# Reshaping a nanobody against ArdA

Our target is the antirestriction protein ArdA: MQETRVLVETRGTTGEETTSYWFDLPIDVAEFEEKLGIGAESGDYRIIEKVLPYADEVHEHTSVYQLNELDFMYRQLSSDMQEEYVSLLTVFENLEALYICRNVITVYPDCKSMIDVARQKLMNDPTFKHLSEDCQEYYFDFEAYASHLQEHGKFLVTEHGIFELPE

Our starting nanobody, numbered sequentially along its chain: QVQLVESGGGLVQPGGSLRLSCAASGFFFRLMENYWVRQAPGKGPEWLSHMKQIGDDTKYTDSVKGRFTISRDNAKNTLYLQMNSLKPDDTAVYYCVARDLGANNEWYWGQGTQVTVSS

Predicted structure:
């Protein structure tokens, strides 16, 4: 259960006292306007606290509409991608870039090394699959295949699996 | 659940104007490719205009270029088609269409709104 909420501050109509409310994402815009007493399009509010997995995308002047878009993009990521979100952003520029590519990333959640990926790819190959178990384990050079995959593909090794990225 | 709902159609005289709206729920137009398509009675669909996911690039078919304008309000998650200098040949059912490029090229269609141009 991941908390997703922001503290939003407004000066109100008087401009002398500020009011603030916590909102869970996604934000119901009608509720937002009612609680803050402002129009969502006015821009007369700012985000002063944030508890979000995508907090780096959110700044003081991020609108409620932009917040809802960010939350939508994040929720459309698979659970494996959400778990390794920070790692994936070392490769992808931002959440939107990751979102656009989300369906062309292959995840190997049980793999801890490229050798594991090599074994798994070959176990799904019809030609290799028909070899005897002894032939598979004792005669095939999985280390050489793993090196080939790493040289000719784009892989991100993480604590919770390996991601095969598009080229 | 994804929904696209068109509105703003109706009866208009030649030379008149209409503005069609398409409200989306379950996704955001800014994150999609956006289109307007019309189908006149007894004819195949005609793809009128296209607004790309990124940037302000818009394209129009020759039959509507200069008369129709596609636009988008991201805050309201609404797509628009401004139609000016309407002709009887513009009579058709008009559809709002969105394409999700990152989800196996899924296509979402509204139910359509009727535009009738006659004197």
């Amino acid at each position: 259960m991941q908390e997703t909420r922001v503290l939003v501050e407004t000066r109100g109509t008087t401009g002398e006292e500020t009011t603030s409310y916590w909102f869970d994402l996604p934000i119901d815009v009608a509720e937002f306007e009612e609680k803050l007493g402002i129009g969502a399009e006015s821009g007369d509010y700012r985000i002063i606290e944030k508890v979000l997995p995508y907090a780096d995308e959110v700044h003081e002047h991020t609108s409620v509409y932009q917040l809802n878009e960010l939350d939508f993009m994040y929720r459309q990521l698979s659970s494996d991608m959400q778990e390794e979100y920070v790692s994936l952003l070392t490769v992808f520029e931002n959440l939107e870039a990751l979102y656009i590519c989300r369906n062309v990333i292959t995840v190997y959640p049980d793999c801890k090394s490229m050798i594991d990926v090599a074994r798994q790819k070959l176990m799904n190959d019809p030609t290799f699959k028909h070899l005897s178990e002894d032939c598979q384990e004792y005669y095939f050079d999985f280390e050489a295949y793993a090196s080939h995959l790493q040289e000719h593909g784009k892989f991100l090794v993480t604590e919770h699996g390996i991601f095969e990225l598009p080229e | 659940q994804v929904q696209l709902v068109e509105s703003g159609g109706g009866l208009v005289q030649p030379g008149g104007s209409l503005r069609l709206s398409c409200a989306a729920s379950g996704f955001f137009f800014r994150l999609m490719e956006n289109y307007w398509v019309r189908q006149a009675p007894g004819k195949g669909p005609e793809w009128l205009s296209h607004m790309k996911q990124i940037g302000d690039d818009t394209k129009y078919t020759d039959s509507v270029k200069g008369r129709f304008t596609i636009s988008r309000d991201n805050a309201k998650n609404t797509l628009y088609l401004q139609m000016n200098s309407l002709k009887p040949d513009d009579t058709a059912v008009y559809y709002c269409v969105a394409r999700d490029l990152g989800a196996n090229n899924e296509w979402y269609w509204g139910q359509g709104t009727q535009v009738t141009v006659s004197s």

The structures and binding effects we discuss all come from computation, not from measurement.

## Step 1: M32F

We try M32F, and binding to the target rises, per the model. In the binder's CDR1 loop, methionine only grazes target Y99, whereas phenylalanine settles against target F72. The meeting of these aromatic rings plausibly buries more nonpolar surface. This becomes our working design.

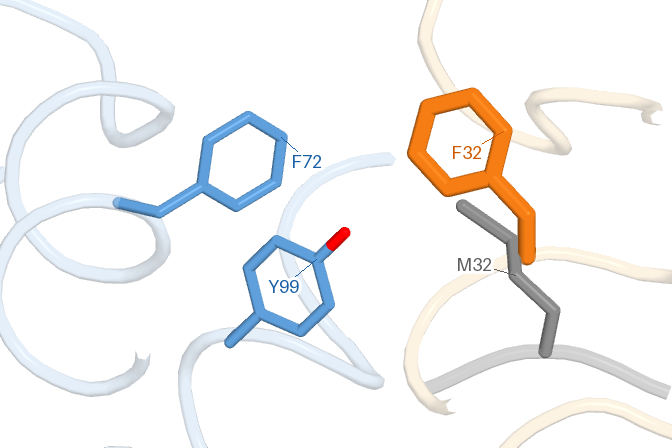
M32F beside target F72 and Y99, with the old side chain gray, the new one orange and the target's residues blue. Here and below, any dashes link polar atoms that lie close in one sampled model; a bond that most other predictions lack is treated as absent in the text.

## Step 2: F28K and L31I

Together, F28K and L31I make predicted binding much weaker. Within CDR1, F28 lies against target N68, E69 and F72, and L31 against target F72, M73 and Y99. After the change, the binder cannot be placed reliably. Trading a ring for a charge could spoil this largely nonpolar patch, as could moving leucine's branch toward the backbone. We keep neither replacement.

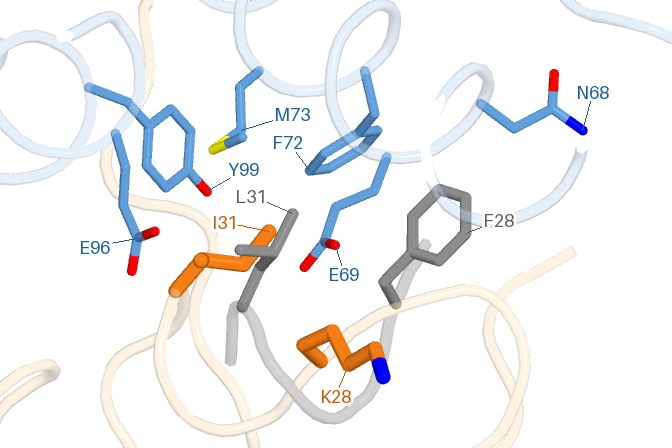
F28K and L31I with target N68, E69, F72, M73, E96 and Y99.

## Step 3: I54L and L101R

If we make I54L and L101R, predicted binding is comparable. In CDR2, leucine touches target E96 and I100 just as isoleucine does. In CDR3, position 101 gives up a backbone hydrogen bond to target N103, and arginine finds no lasting partner.

Elsewhere, binder L31 gains contact with target E69, while binder F32 leaves target F72 and binder A103 loses its backbone bond to target N103. These shifts may offset one another. The working design stays as it is.

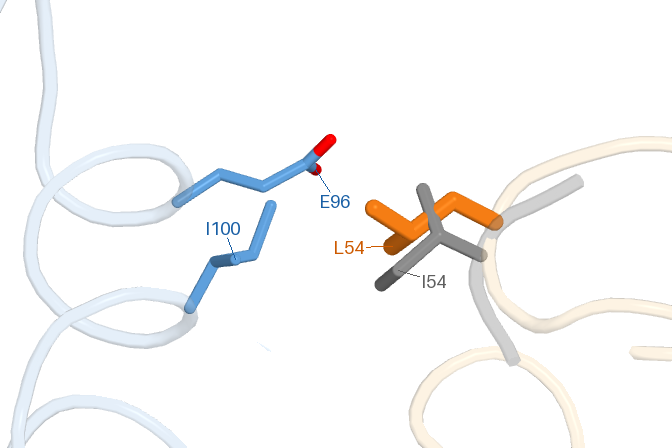
I54L next to target E96 and I100.

## Step 4: L31F

If the binder undergoes L31F, the complex is predicted to form far less readily. Leucine nestles among target F72, M73 and Y99, but with phenylalanine no convincing arrangement emerges. Both are hydrophobic, so we can infer that this spot cares about shape as well. Leucine stays.

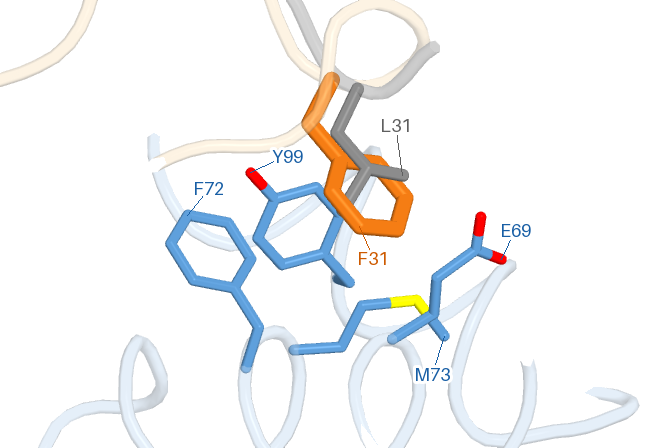
L31F among target E69, F72, M73 and Y99.

## Step 5: R30G

Predicted affinity following R30G turns out much lower. This CDR1 arginine forms salt bridges with target E69 and E96, its long side chain ending in a broad, positively charged group that suits carboxylates. Glycine offers nothing of the kind, which probably explains why the binder's position becomes uncertain. We keep arginine.

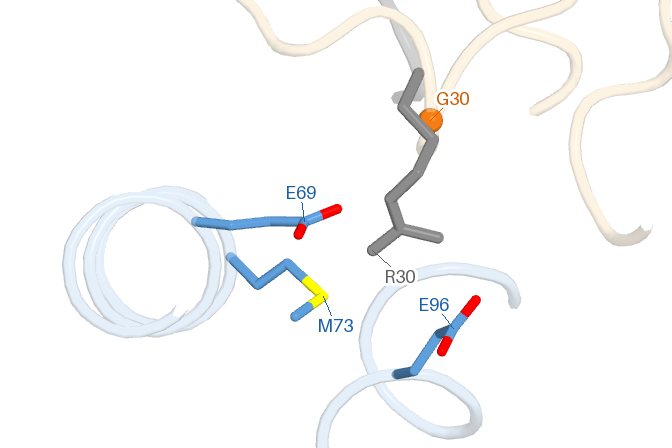
R30G with target E69, M73 and E96.

## Step 6: F27P

Given F27P, the binder is expected to bind far worse. F27 is another CDR1 ring resting on target F72, and the proline variant has no dependable placement. Proline removes the aromatic surface and restricts the backbone, and either effect could be responsible. We leave it behind.

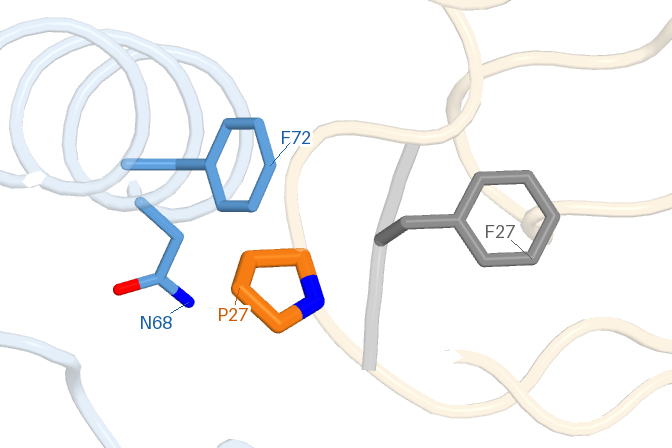
F27P near target N68 and F72, with the variant laid onto the earlier design's pose.

## Step 7: R30S

We try R30S, and modelled binding drops sharply. Serine can make hydrogen bonds, but it is short and neutral, a poor substitute for arginine's salt bridges to target E69 and E96. Again the model cannot settle on a complex, suggesting that a small polar group is not enough. R30 remains.

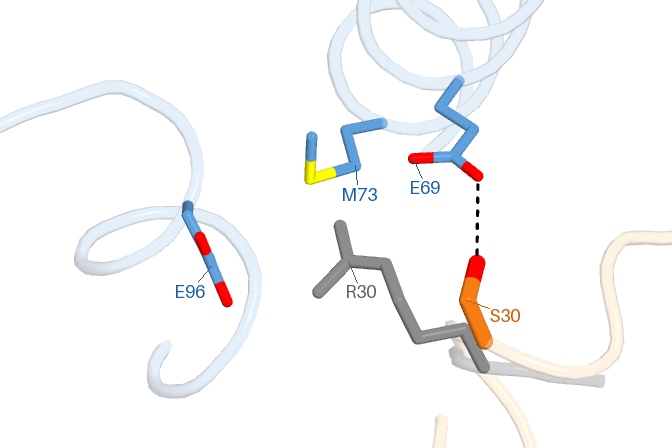
R30S with target E69, M73 and E96.

## Step 8: A103P

A103P makes predicted binding stronger. In CDR3, alanine has a backbone hydrogen bond to target N103, while proline merely brushes target R102 and N103. Binder A75, in the framework, also loses touch with target Y65.

So the contacts don't explain the gain. Perhaps proline stiffens the loop in a useful shape. We carry it into the working design.

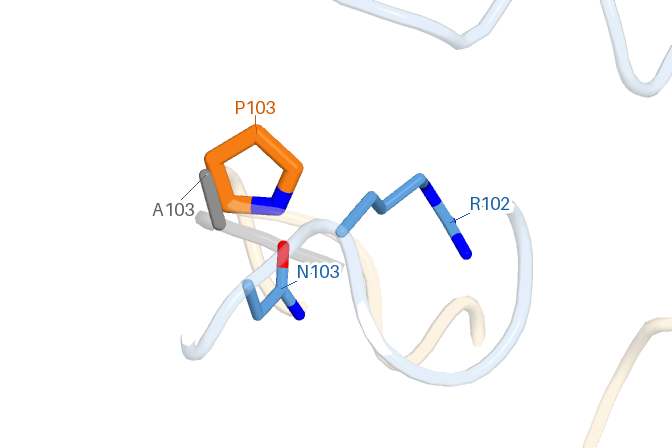
A103P beside target R102 and N103.

## Step 9: R30N and P103H

If we make R30N and P103H, binding is predicted to be much poorer. Neutral asparagine cannot form salt bridges with target E69 and E96, and histidine displaces the proline that skims target R102 and N103. The resulting geometry is unreliable. Our earlier steps make the loss of arginine a likely cause, though histidine may contribute. Neither is kept.

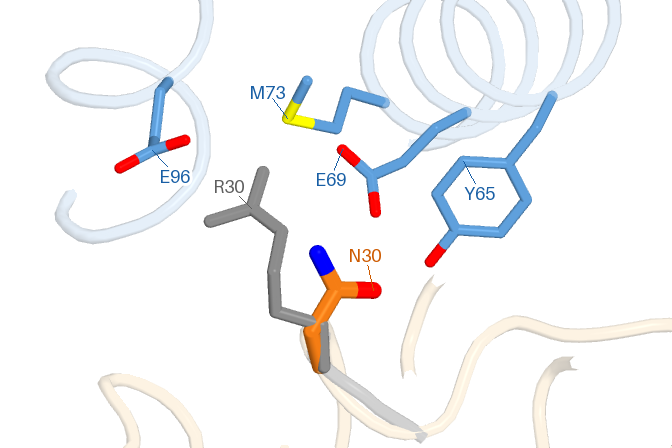
R30N with target Y65, E69, M73 and E96, the variant laid onto the earlier design's pose.

## Step 10: L31M and I54L

With L31M and I54L, the complex is expected to form far less readily. In the working design, L31 contacts target E69, F72, M73 and Y99, and its backbone hydrogen-bonds to that tyrosine. Binder I54 sits against target E96 and I100. The variant gives no trustworthy placement.

Since I54L appears without a net penalty in step 3, suspicion falls on the flexible, unbranched methionine, but neither replacement is tested alone. We discard both.

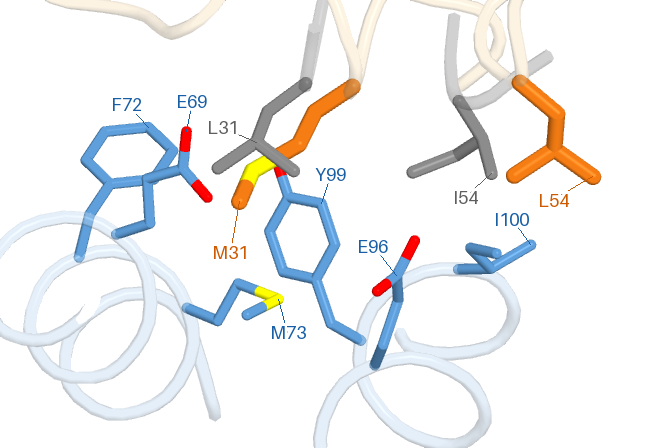
L31M and I54L with target E69, F72, M73, E96, Y99 and I100.

## Step 11: G26N and L31K

Following G26N and L31K, computed affinity turns out much lower. Binder G26 just reaches target F72, and asparagine adds bulk at that CDR1 position. Lysine brings a charge to leucine's place among target F72, M73 and Y99, where burying it would probably be costly. With the complex poorly defined and the changes paired, we can't divide the blame. The working design is unchanged.

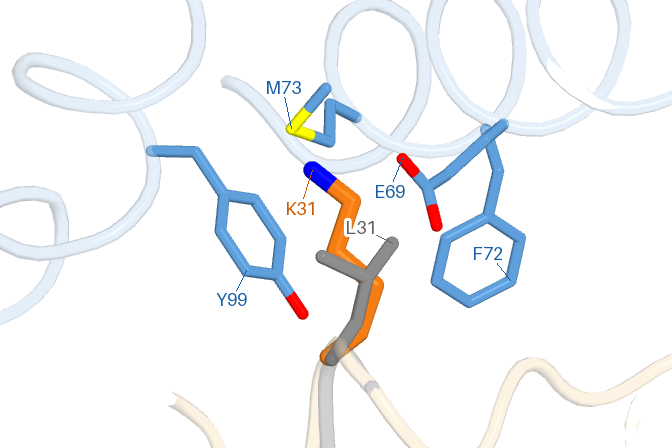
L31K among target E69, F72, M73 and Y99, with the variant laid onto the earlier design's pose.

## Step 12: F29L and D56G

Given F29L and D56G, the binder is expected to bind better. Neither position 29 in CDR1 nor position 56 in CDR2 holds a steady contact with the target, before or after. The benefit may be indirect, through loop shape or through removing a negative charge from a binder that faces an acidic protein. We can't credit either replacement alone, and both join the working design.

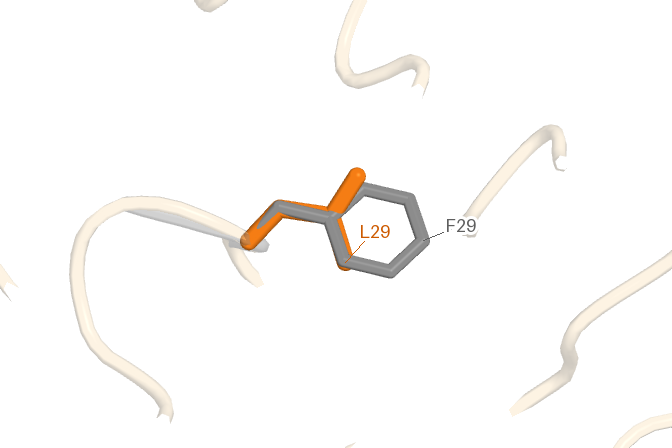
F29L, with no target residue close enough to be drawn.

## Step 13: L31Y

We try L31Y, and binding falls steeply, per the model. Tyrosine brings a rigid ring and a hydroxyl where leucine fits against target E69, F72, M73 and Y99, and no clear binding arrangement survives. Alongside L31F, this suggests a site closely matched to leucine's size and branching. We retain leucine.

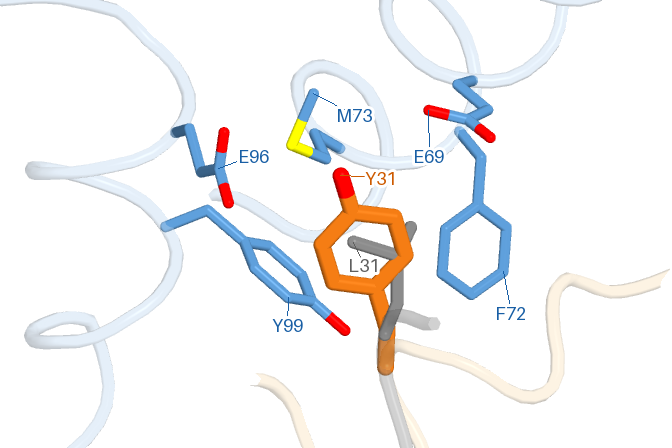
L31Y among target E69, F72, M73, E96 and Y99.

## Step 14: G102A

G102A makes predicted binding weaker. This CDR3 glycine only lightly touches target R102 and N103. Alanine gains a backbone hydrogen bond to target N103, and binder P103 comes to rest against the same asparagine. Added contact does not account for a loss, so the loop may need glycine's backbone freedom. Glycine stays.

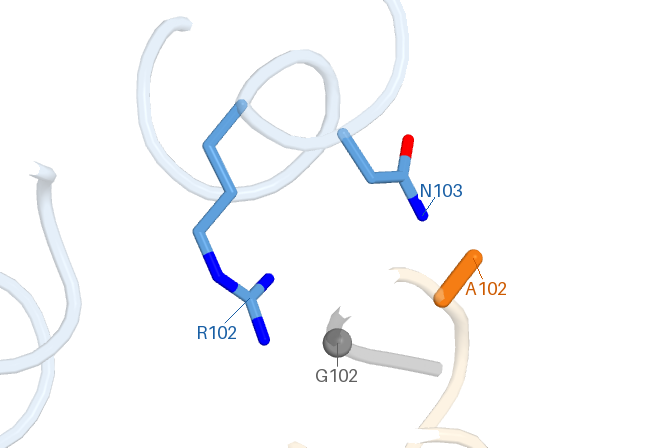
G102A beside target R102 and N103.

## Step 15: G102T

If we make G102T, predicted binding is poorer. Where glycine makes only glancing contact, threonine presses against target N103, and binder P103 does too. As with alanine, a closer approach brings no reward, consistent with a side chain here straining the loop. We set it aside.

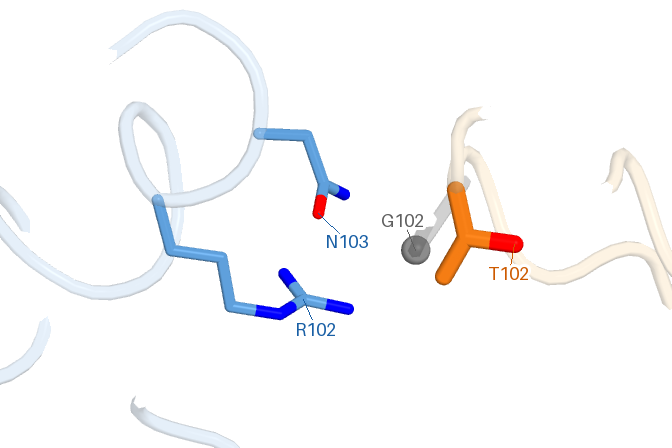
G102T beside target R102 and N103.

## Step 16: R30K and I54V

If the binder undergoes R30K and I54V, the complex is predicted to form far less readily. Yet lysine preserves the salt bridges to target E69 and E96, and valine still meets target E96 and I100. The contacts leave this drop unexplained. Lysine's more compact charged group may hold the glutamates less well, or the smaller valine may fill its space poorly. We keep neither.

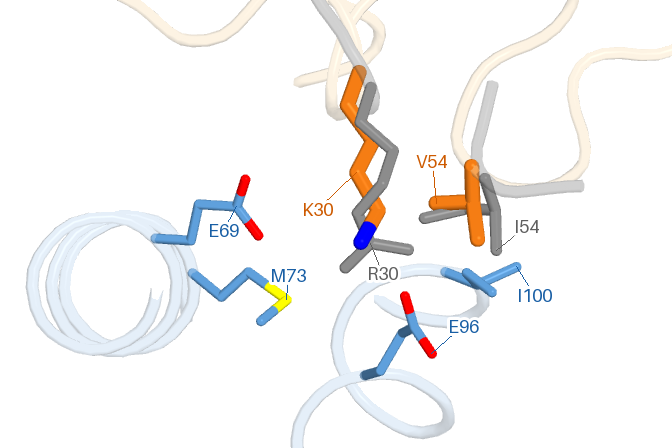
R30K and I54V with target E69, M73, E96 and I100.

## What ArdA asks of a binder

Our best design comes from step 12 and carries F29L, M32F, D56G and A103P. Its predicted binding is far better than the starting nanobody's, with moderate confidence in the modelled interface.

Here is its sequence: QVQLVESGGGLVQPGGSLRLSCAASGFFLRLFENYWVRQAPGKGPEWLSHMKQIGGDTKYTDSVKGRFTISRDNAKNTLYLQMNSLKPDDTAVYYCVARDLGPNNEWYWGQGTQVTVSS

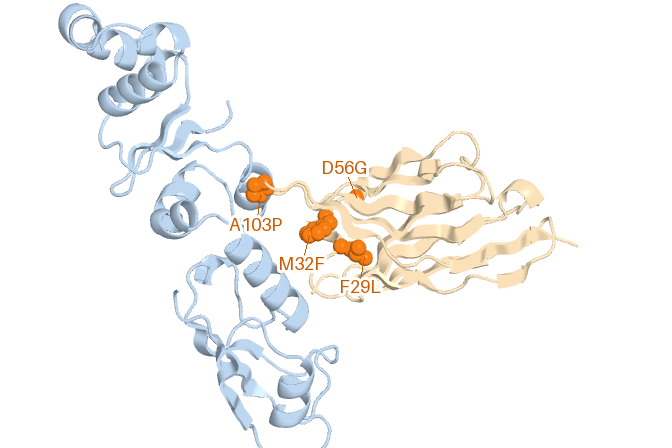
The whole final complex, with the target pale blue, the binder pale orange and the side chains that differ from the start as orange spheres.

The predictions favor a CDR1 that covers the target's helical surface around F72 with phenylalanines at binder positions 27, 28 and 32. They favor leucine at 31, reaching target M73 and Y99, and arginine at 30, bridging target E69 and E96.

Around that core, the preferred design sets a branched hydrophobic residue at binder position 54 against target I100, and pairs binder D100 with target R102. The backbones of binder N74 and L101 hydrogen-bond to target Y65 and N103, respectively, though these supporting contacts are not tested in isolation. In CDR3, the model prefers glycine at 102 and proline at 103, and away from the contact surface it favors L29 and G56 as a pair.

The predictions argue against proline at binder position 27, small neutral residues at 30, aromatic rings at 31, and alanine or threonine at 102. Even conservative replacements at 30 and 31 deserve caution, since every variant that alters either position, alone or in a pair, is predicted to bind far worse.